Mutating a nanobody against a Bacillaceae LprI family protein

The starting design was a nanobody (VHH) that sat against a helical face of a lysozyme inhibitor LprI family protein from Bacillaceae. All structures and effects on binding here were computed, not measured.

Target sequence: MERSLVEFEKALENGTTVEMKQAQGDIFTRWDNMLNEIYQVLEEQLSPRDMDKLREEQRNWIKYRDETAKEAASKYEGGTMESLEYISTQAGLTKERCYELVEGYME

Starting nanobody: QVQLQESGGGLVQPGGSLRLSCAASGDFFRFPGKGWYRQSPGKQRELVATIRPLGITDHVYSVKGRFTISRENAKNAWYLQMNSLKPEDTGVYYCHAKAYSGQESWGQGTQVTVSS

Modelled complex:
Amino acid sequence: MERSLVEFEKALENGTTVEMKQAQGDIFTRWDNMLNEIYQVLEEQLSPRDMDKLREEQRNWIKYRDETAKEAASKYEGGTMESLEYISTQAGLTKERCYELVEGYME
Amino acid sequence: QVQLQESGGGLVQPGGSLRLSCAASGDFFRFPGKGWYRQSPGKQRELVATIRPLGITDHVYSVKGRFTISRENAKNAWYLQMNSLKPEDTGVYYCHAKAYSGQESWGQGTQVTVSS
């Protein structure tokens, strides 16, 4: 598992657009899985009121993430880089959200 | 809901420095967008700098290299270090916070005056 992630990261440095997109997709999936795990821990730890606020906040964050990725990708409209920029931005924002939730709610 | 209070403004000579502080109470982490704006007399309020949760900063061109935004989450605070101040930096400075919903919160403002 760790070895294959290293290979995907190397593809980002030296690969084609197709290889770069696949590597970024795998990075996104890793962070999305981490985000889901953090969310499940918070569901067990937060009061029902605070968890309801977090659910609304998360829905707003998803819209923000996807809109931001779409805006970033729009620089490459119609090109092969459009989908790469989209997934790369989603992956970066999902990583940021994981750190944000840990810092804000888990100490 | 987050409440914001600025401090650190004042009168300074050109070339001088000031450090503005924003203290937040309430839902600090639910307003992840943090920034500073300023307003000169007769002008619209303008963005000065922003900082994201991982510490990534952005500064408007006219202050780049002179001003630095930073944050201190343990104190629920963020700061604007202003160096090499110029008369055109004179104005009321506001701290600003934004939630992912788009909800905004503003401080009351602190006066910065740069004059010889």

Numbering runs sequentially along each chain, not by an antibody scheme. In the nanobody's CDR1 loop, Phe29 lay against target Glu103 and Gly104, while Arg30 formed a salt bridge with target Glu57 and a hydrogen bond to Tyr105. In CDR2, Arg52 paired with target Glu96, and Pro53 and Leu54 rested nearby. Framework Asn73 hydrogen-bonded to target Glu103. In CDR3, Tyr100 nestled against target Asn60, Trp61, Tyr64 and Glu100, hydrogen-bonding to the glutamate.

The first mutant, P53Y+Y100H+S101H, was predicted to impair binding severely. It could not be placed confidently on the target. Histidine may have filled the Tyr100 site poorly, but the mutations were not separated, and the starting design remained the working design.

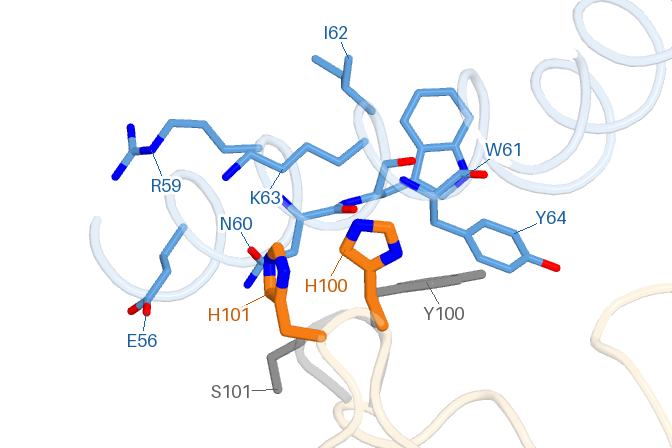
Y100H+S101H overlaid on the earlier pose near target Asn60, Trp61 and Tyr64, with old side chains gray, new ones orange and target residues blue. Each close-up shows one of several predicted models, with close polar atoms joined by dashes; the text goes by what most predictions agree on, which may be fewer bonds.

R30H+R52K+S101T was more likely to bind, by the model, and became the working design. His30 traded arginine's salt bridge for a backbone hydrogen bond with target Glu57 and another to the backbone of target Glu100. Lys52 held no lasting contact, and Thr101 only grazed the surface. The nanobody shifted, bringing Pro53 onto target Tyr64 and Leu93, and Leu54 onto target Gly92. The new seating may have outweighed the lost salt bridges.

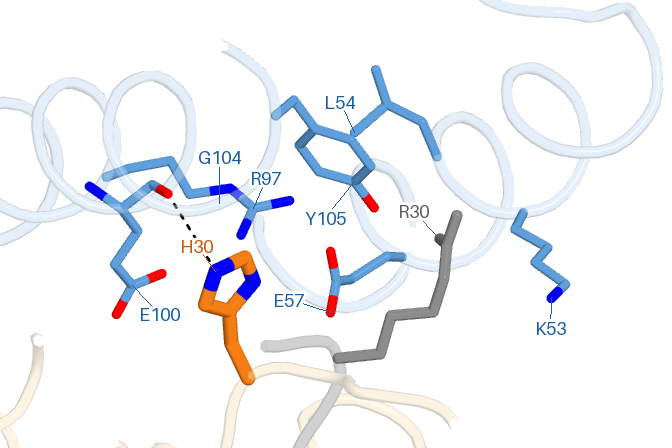
R30H near target Glu57, Glu100 and Tyr105.

P53I was computed to be strongly unfavorable. Pro53 had touched target Tyr64 and Leu93, and with isoleucine no reliable pose emerged. Both residues are nonpolar, so proline's compact shape or its restraint on the loop probably mattered in this arrangement.

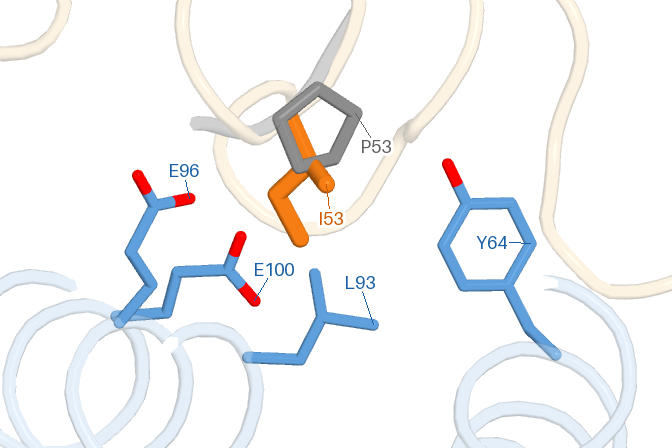
P53I overlaid on the earlier pose near target Tyr64 and Leu93.

Y100D was expected to hurt badly. The complex no longer had a dependable pose. Aspartate removed the ring that had lain against target Trp61 and Tyr64 and would put negative charge near target Glu57 and Glu100, either of which could explain the loss.

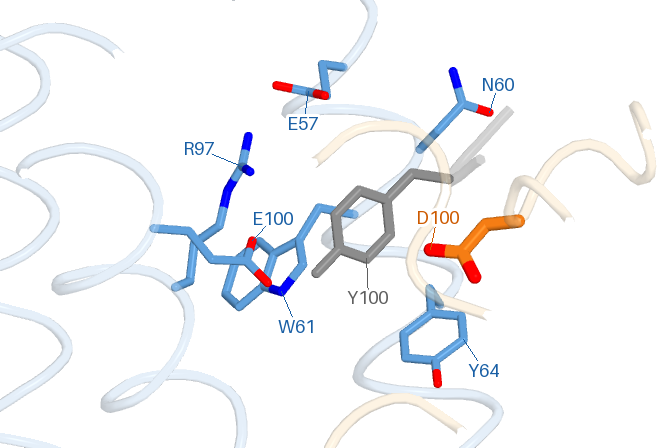
Y100D overlaid on the earlier pose near target Trp61, Tyr64 and Glu100.

With P53F+L54F+Y100N, the model made binding far less likely. Its placement was uncertain. The mutant crowded two rings into CDR2, where Leu54 had fitted against target Gly92, Leu93 and Glu96, and left a short amide in place of Tyr100.

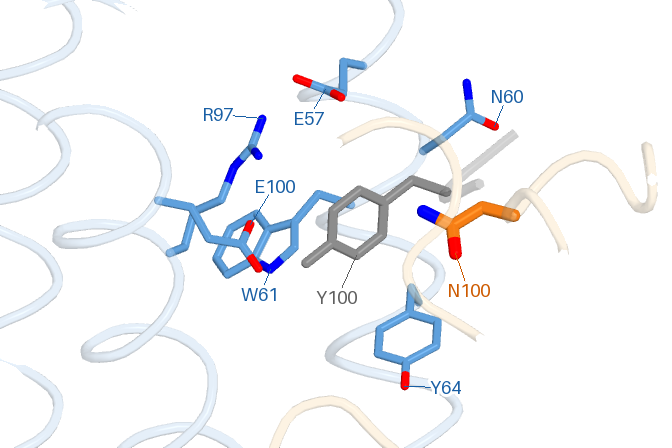
Y100N overlaid on the earlier pose near target Asn60, Trp61 and Tyr64.

F29Q+P32I+P53V was predicted to destabilize the complex greatly. No convincing pose remained, although Tyr100 was intact. Phe29 had touched target Lys53, and both prolines had met target Tyr64, so lost packing or looser loops may have been responsible.

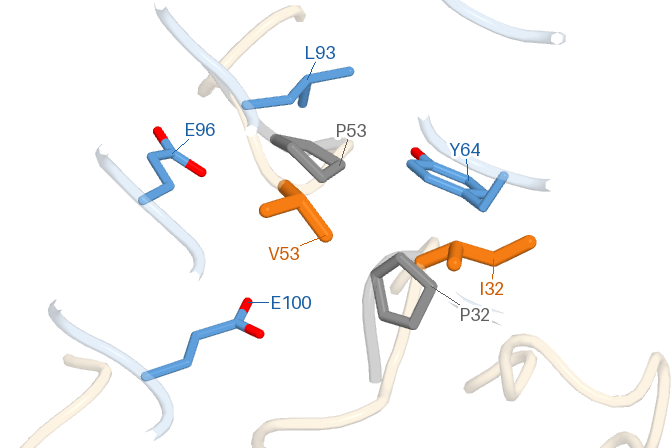
P53V+P32I overlaid on the earlier pose near target Tyr64 and Leu93.

F29D+L54F+Y100R was computed to be highly unfavorable. Aspartate near target Lys53 and arginine near target Glu100 might seem complementary, yet the model found no trustworthy arrangement. Any charge pairing apparently could not offset the altered packing.

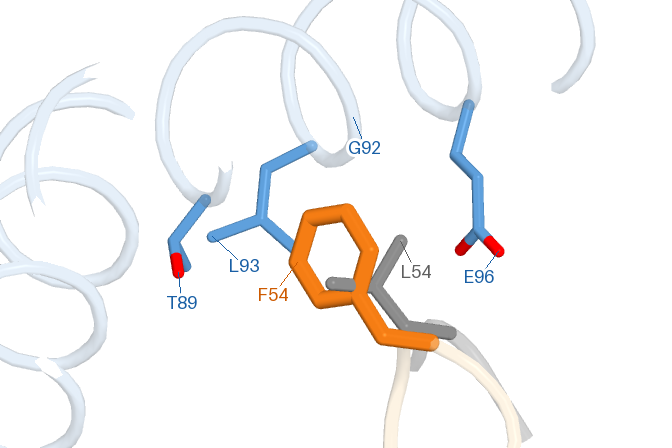
L54F overlaid on the earlier pose near target Gly92, Leu93 and Glu96.

T101S was predicted to improve binding, and this return to serine joined the working design. Threonine had brushed target Glu56 and Asn60, whereas serine brushed only Asn60. His30 gained packing against target Glu57 and lost its bond to the backbone of target Glu100. These small changes did not clearly explain the gain.

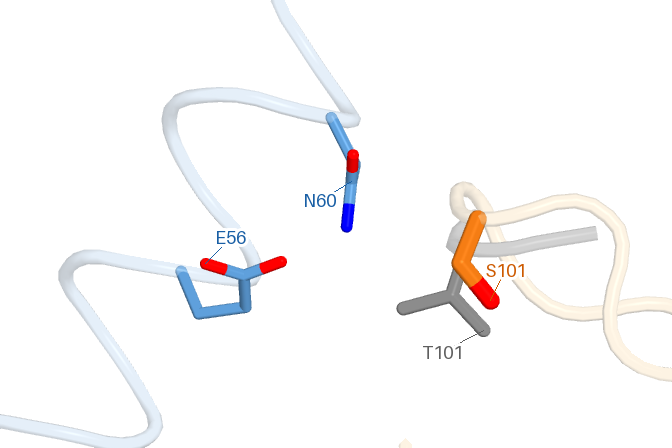
T101S near target Glu56 and Asn60.

P32I+P53Y+Y100F was expected to hurt considerably. It yielded no credible pose. Phenylalanine kept the ring of Tyr100 but lacked the hydroxyl for bonding to target Glu100. Both prolines against target Tyr64 were also replaced, so the hydroxyl's own worth stayed unknown.

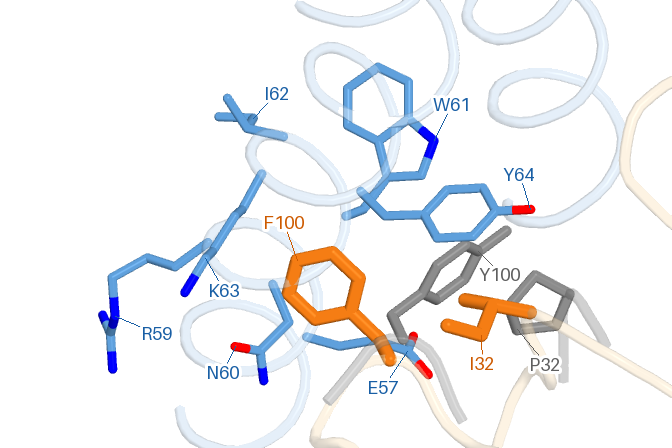
Y100F+P32I overlaid on the earlier pose near target Asn60, Trp61 and Tyr64.

F29N+P32N+L54V+Y100A left the nanobody much less likely to bind, by the model. Its position became uncertain. Alanine would leave the site beside target Trp61 largely empty, and valine has less reach than leucine toward target Leu93, so the interface probably lost nonpolar coverage.

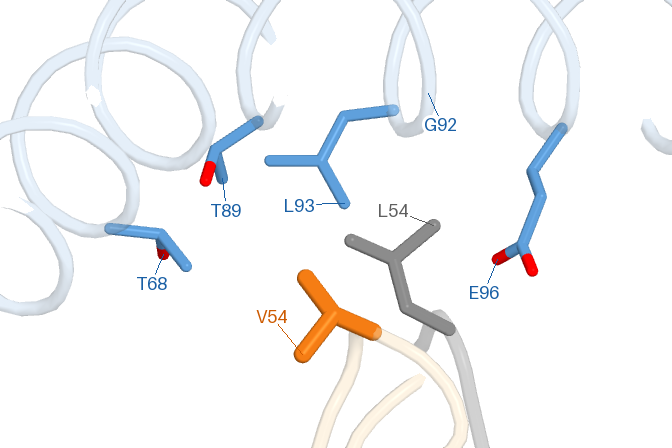
L54V overlaid on the earlier pose near target Gly92, Leu93 and Glu96.

For F29M+L54Y+Y100P, binding was predicted to be heavily impaired. Phe29 had made only a glancing contact with target Glu57, so the likelier reasons for the unresolved pose were extra bulk at position 54 and a proline that could supply neither the reach nor the hydrogen bond of Tyr100.

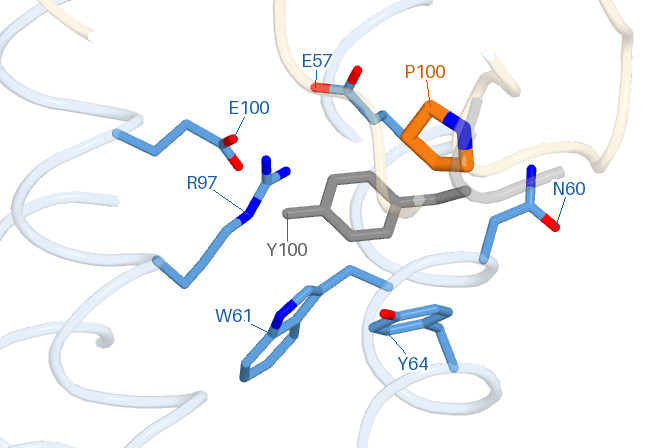
Y100P overlaid on the earlier pose near target Trp61, Tyr64 and Glu100.

H30R was predicted to destabilize the complex, so histidine stayed. His30 had hydrogen-bonded to target Glu57 and Arg97 while lying against Glu57, Glu100 and Tyr105. Arginine recovered its salt bridge with Glu57 and its bond to Tyr105, but Pro32 came off target Tyr64 and binder Tyr100 came off Glu57. The compact histidine probably let the neighboring residues settle closer, which seemed worth more than a salt bridge.

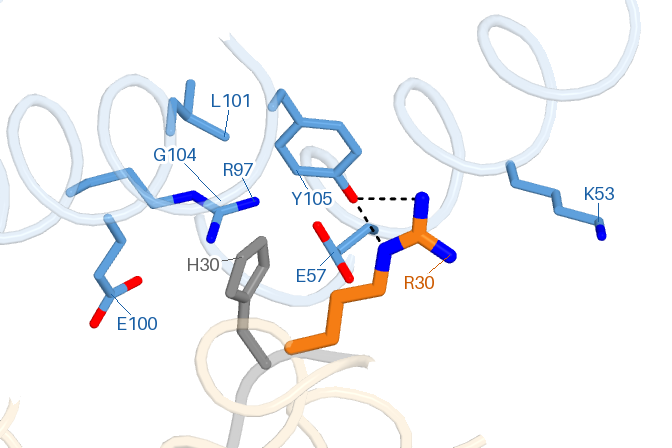
H30R near target Glu57, Arg97 and Tyr105.

F29N+P32V+Y100K+S101G was computed to be very unfavorable. The model could not settle on a pose. Lysine offered a positive charge to target Glu100 but no flat ring for Trp61 and Tyr64, and glycine may have loosened CDR3.

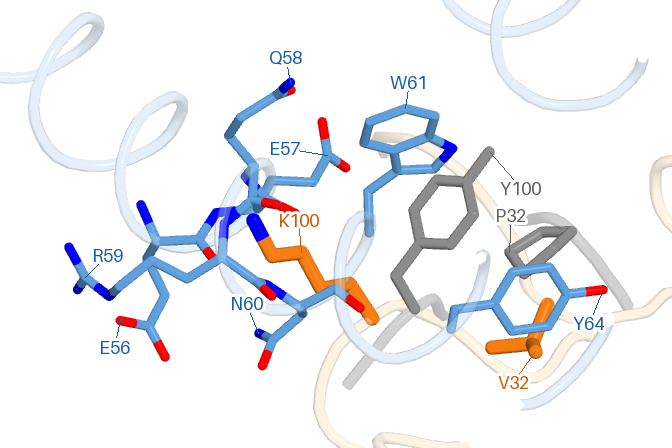
Y100K+P32V overlaid on the earlier pose near target Asn60, Trp61 and Tyr64.

H30N+L54I+Y100F was expected to hurt a great deal. Each mutation was fairly conservative, yet together they left no secure placement. They removed the His30 ring near target Glu57, reshaped the side chain against target Leu93 and deleted the hydroxyl facing target Glu100, so modest losses may have added up.

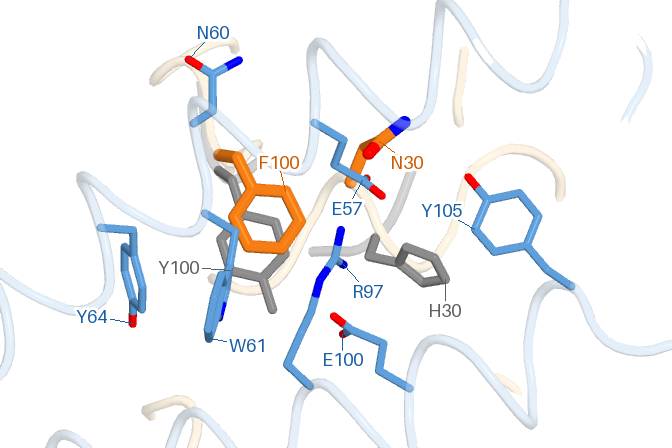
Y100F+H30N overlaid on the earlier pose near target Glu57, Trp61 and Glu100.

G33L+K52R+P53Y+D58N was computed to be favorable and became the working design. The nanobody shifted again. Leu33 reached target Tyr64, which glycine had not, as Pro32 left it. Arg52 regained the salt bridge with target Glu96 and leaned on Leu93. Tyr53 moved from proline's site to lie along target Tyr99, Glu100 and Glu103, hydrogen-bonding to Glu103, while Asn58 stayed out of steady contact.

No single mutation could be credited. P53Y had previously appeared only alongside replacements of Tyr100. Here that residue was intact, and Leu33 may have freed position 53 by taking over at target Tyr64.

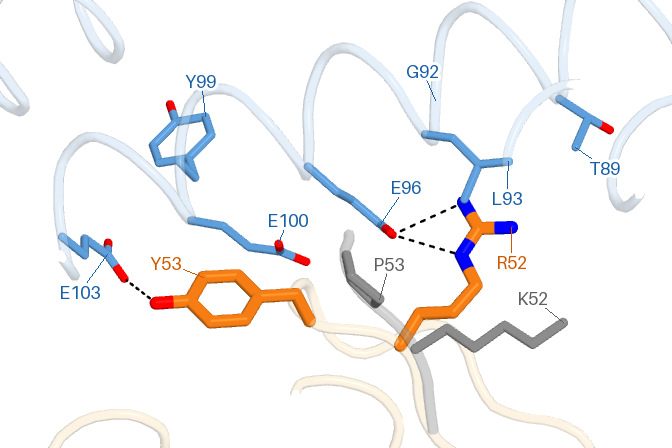
P53Y+K52R near target Glu96, Tyr99 and Glu103, with the old nanobody overlaid on the new pose.

F29R+R52S+L54F+S101T was predicted to impair binding sharply and was not kept. Arg29 still met target Gly104 and Tyr105, adding a bond to the Gly104 backbone. Phe54 touched the same target residues as leucine, and Thr101 reached target Glu56. Ser52 hydrogen-bonded to target Glu96 but gave up the salt bridge and the Leu93 packing, a plausible but unisolated cause.

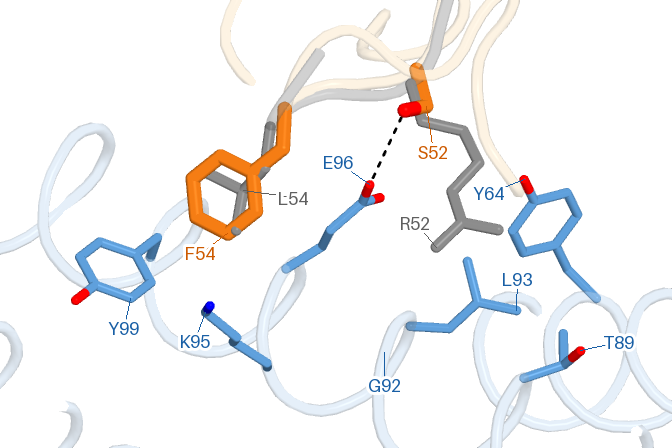
L54F+R52S near target Leu93, Lys95, Glu96 and Tyr99.

The best design overall differed from the start by R30H+G33L+P53Y+D58N. It was far more likely to bind, by the model, and its interface was confidently predicted.

Final nanobody: QVQLQESGGGLVQPGGSLRLSCAASGDFFHFPLKGWYRQSPGKQRELVATIRYLGITNHVYSVKGRFTISRENAKNAWYLQMNSLKPEDTGVYYCHAKAYSGQESWGQGTQVTVSS

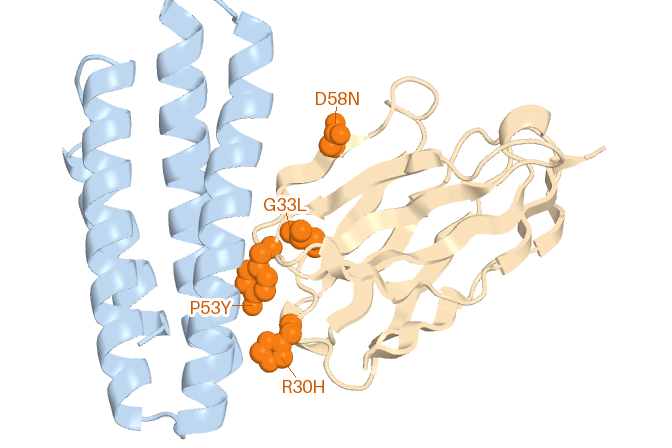
The whole final complex, with the target pale blue, the nanobody pale orange and side chains that differ from the start as orange spheres.

The predictions favored binder Tyr100, with its ring against target Asn60, Trp61 and Tyr64 and a hydrogen bond to Glu100. Every mutant replacing it fared far worse, though only aspartate was tried alone. In CDR1, they preferred histidine to arginine at position 30, near target Glu57, and serine beat threonine at CDR3 position 101. The best design also paired Asp27 with target Lys53, set Phe29 against target Gly104 and Tyr105, and covered target Tyr64 with Leu33.

In CDR2, the favored combination was Arg52 paired with target Glu96, Tyr53 reaching target Glu103, and Leu54 against target Lys95, Glu96 and Tyr99. The predictions argued against isoleucine alone in place of Pro53 and, less directly, against replacing Phe29 or Leu54. Although this face was rich in glutamates, they favored close packing with well-placed hydrogen bonds over simply adding positive charge.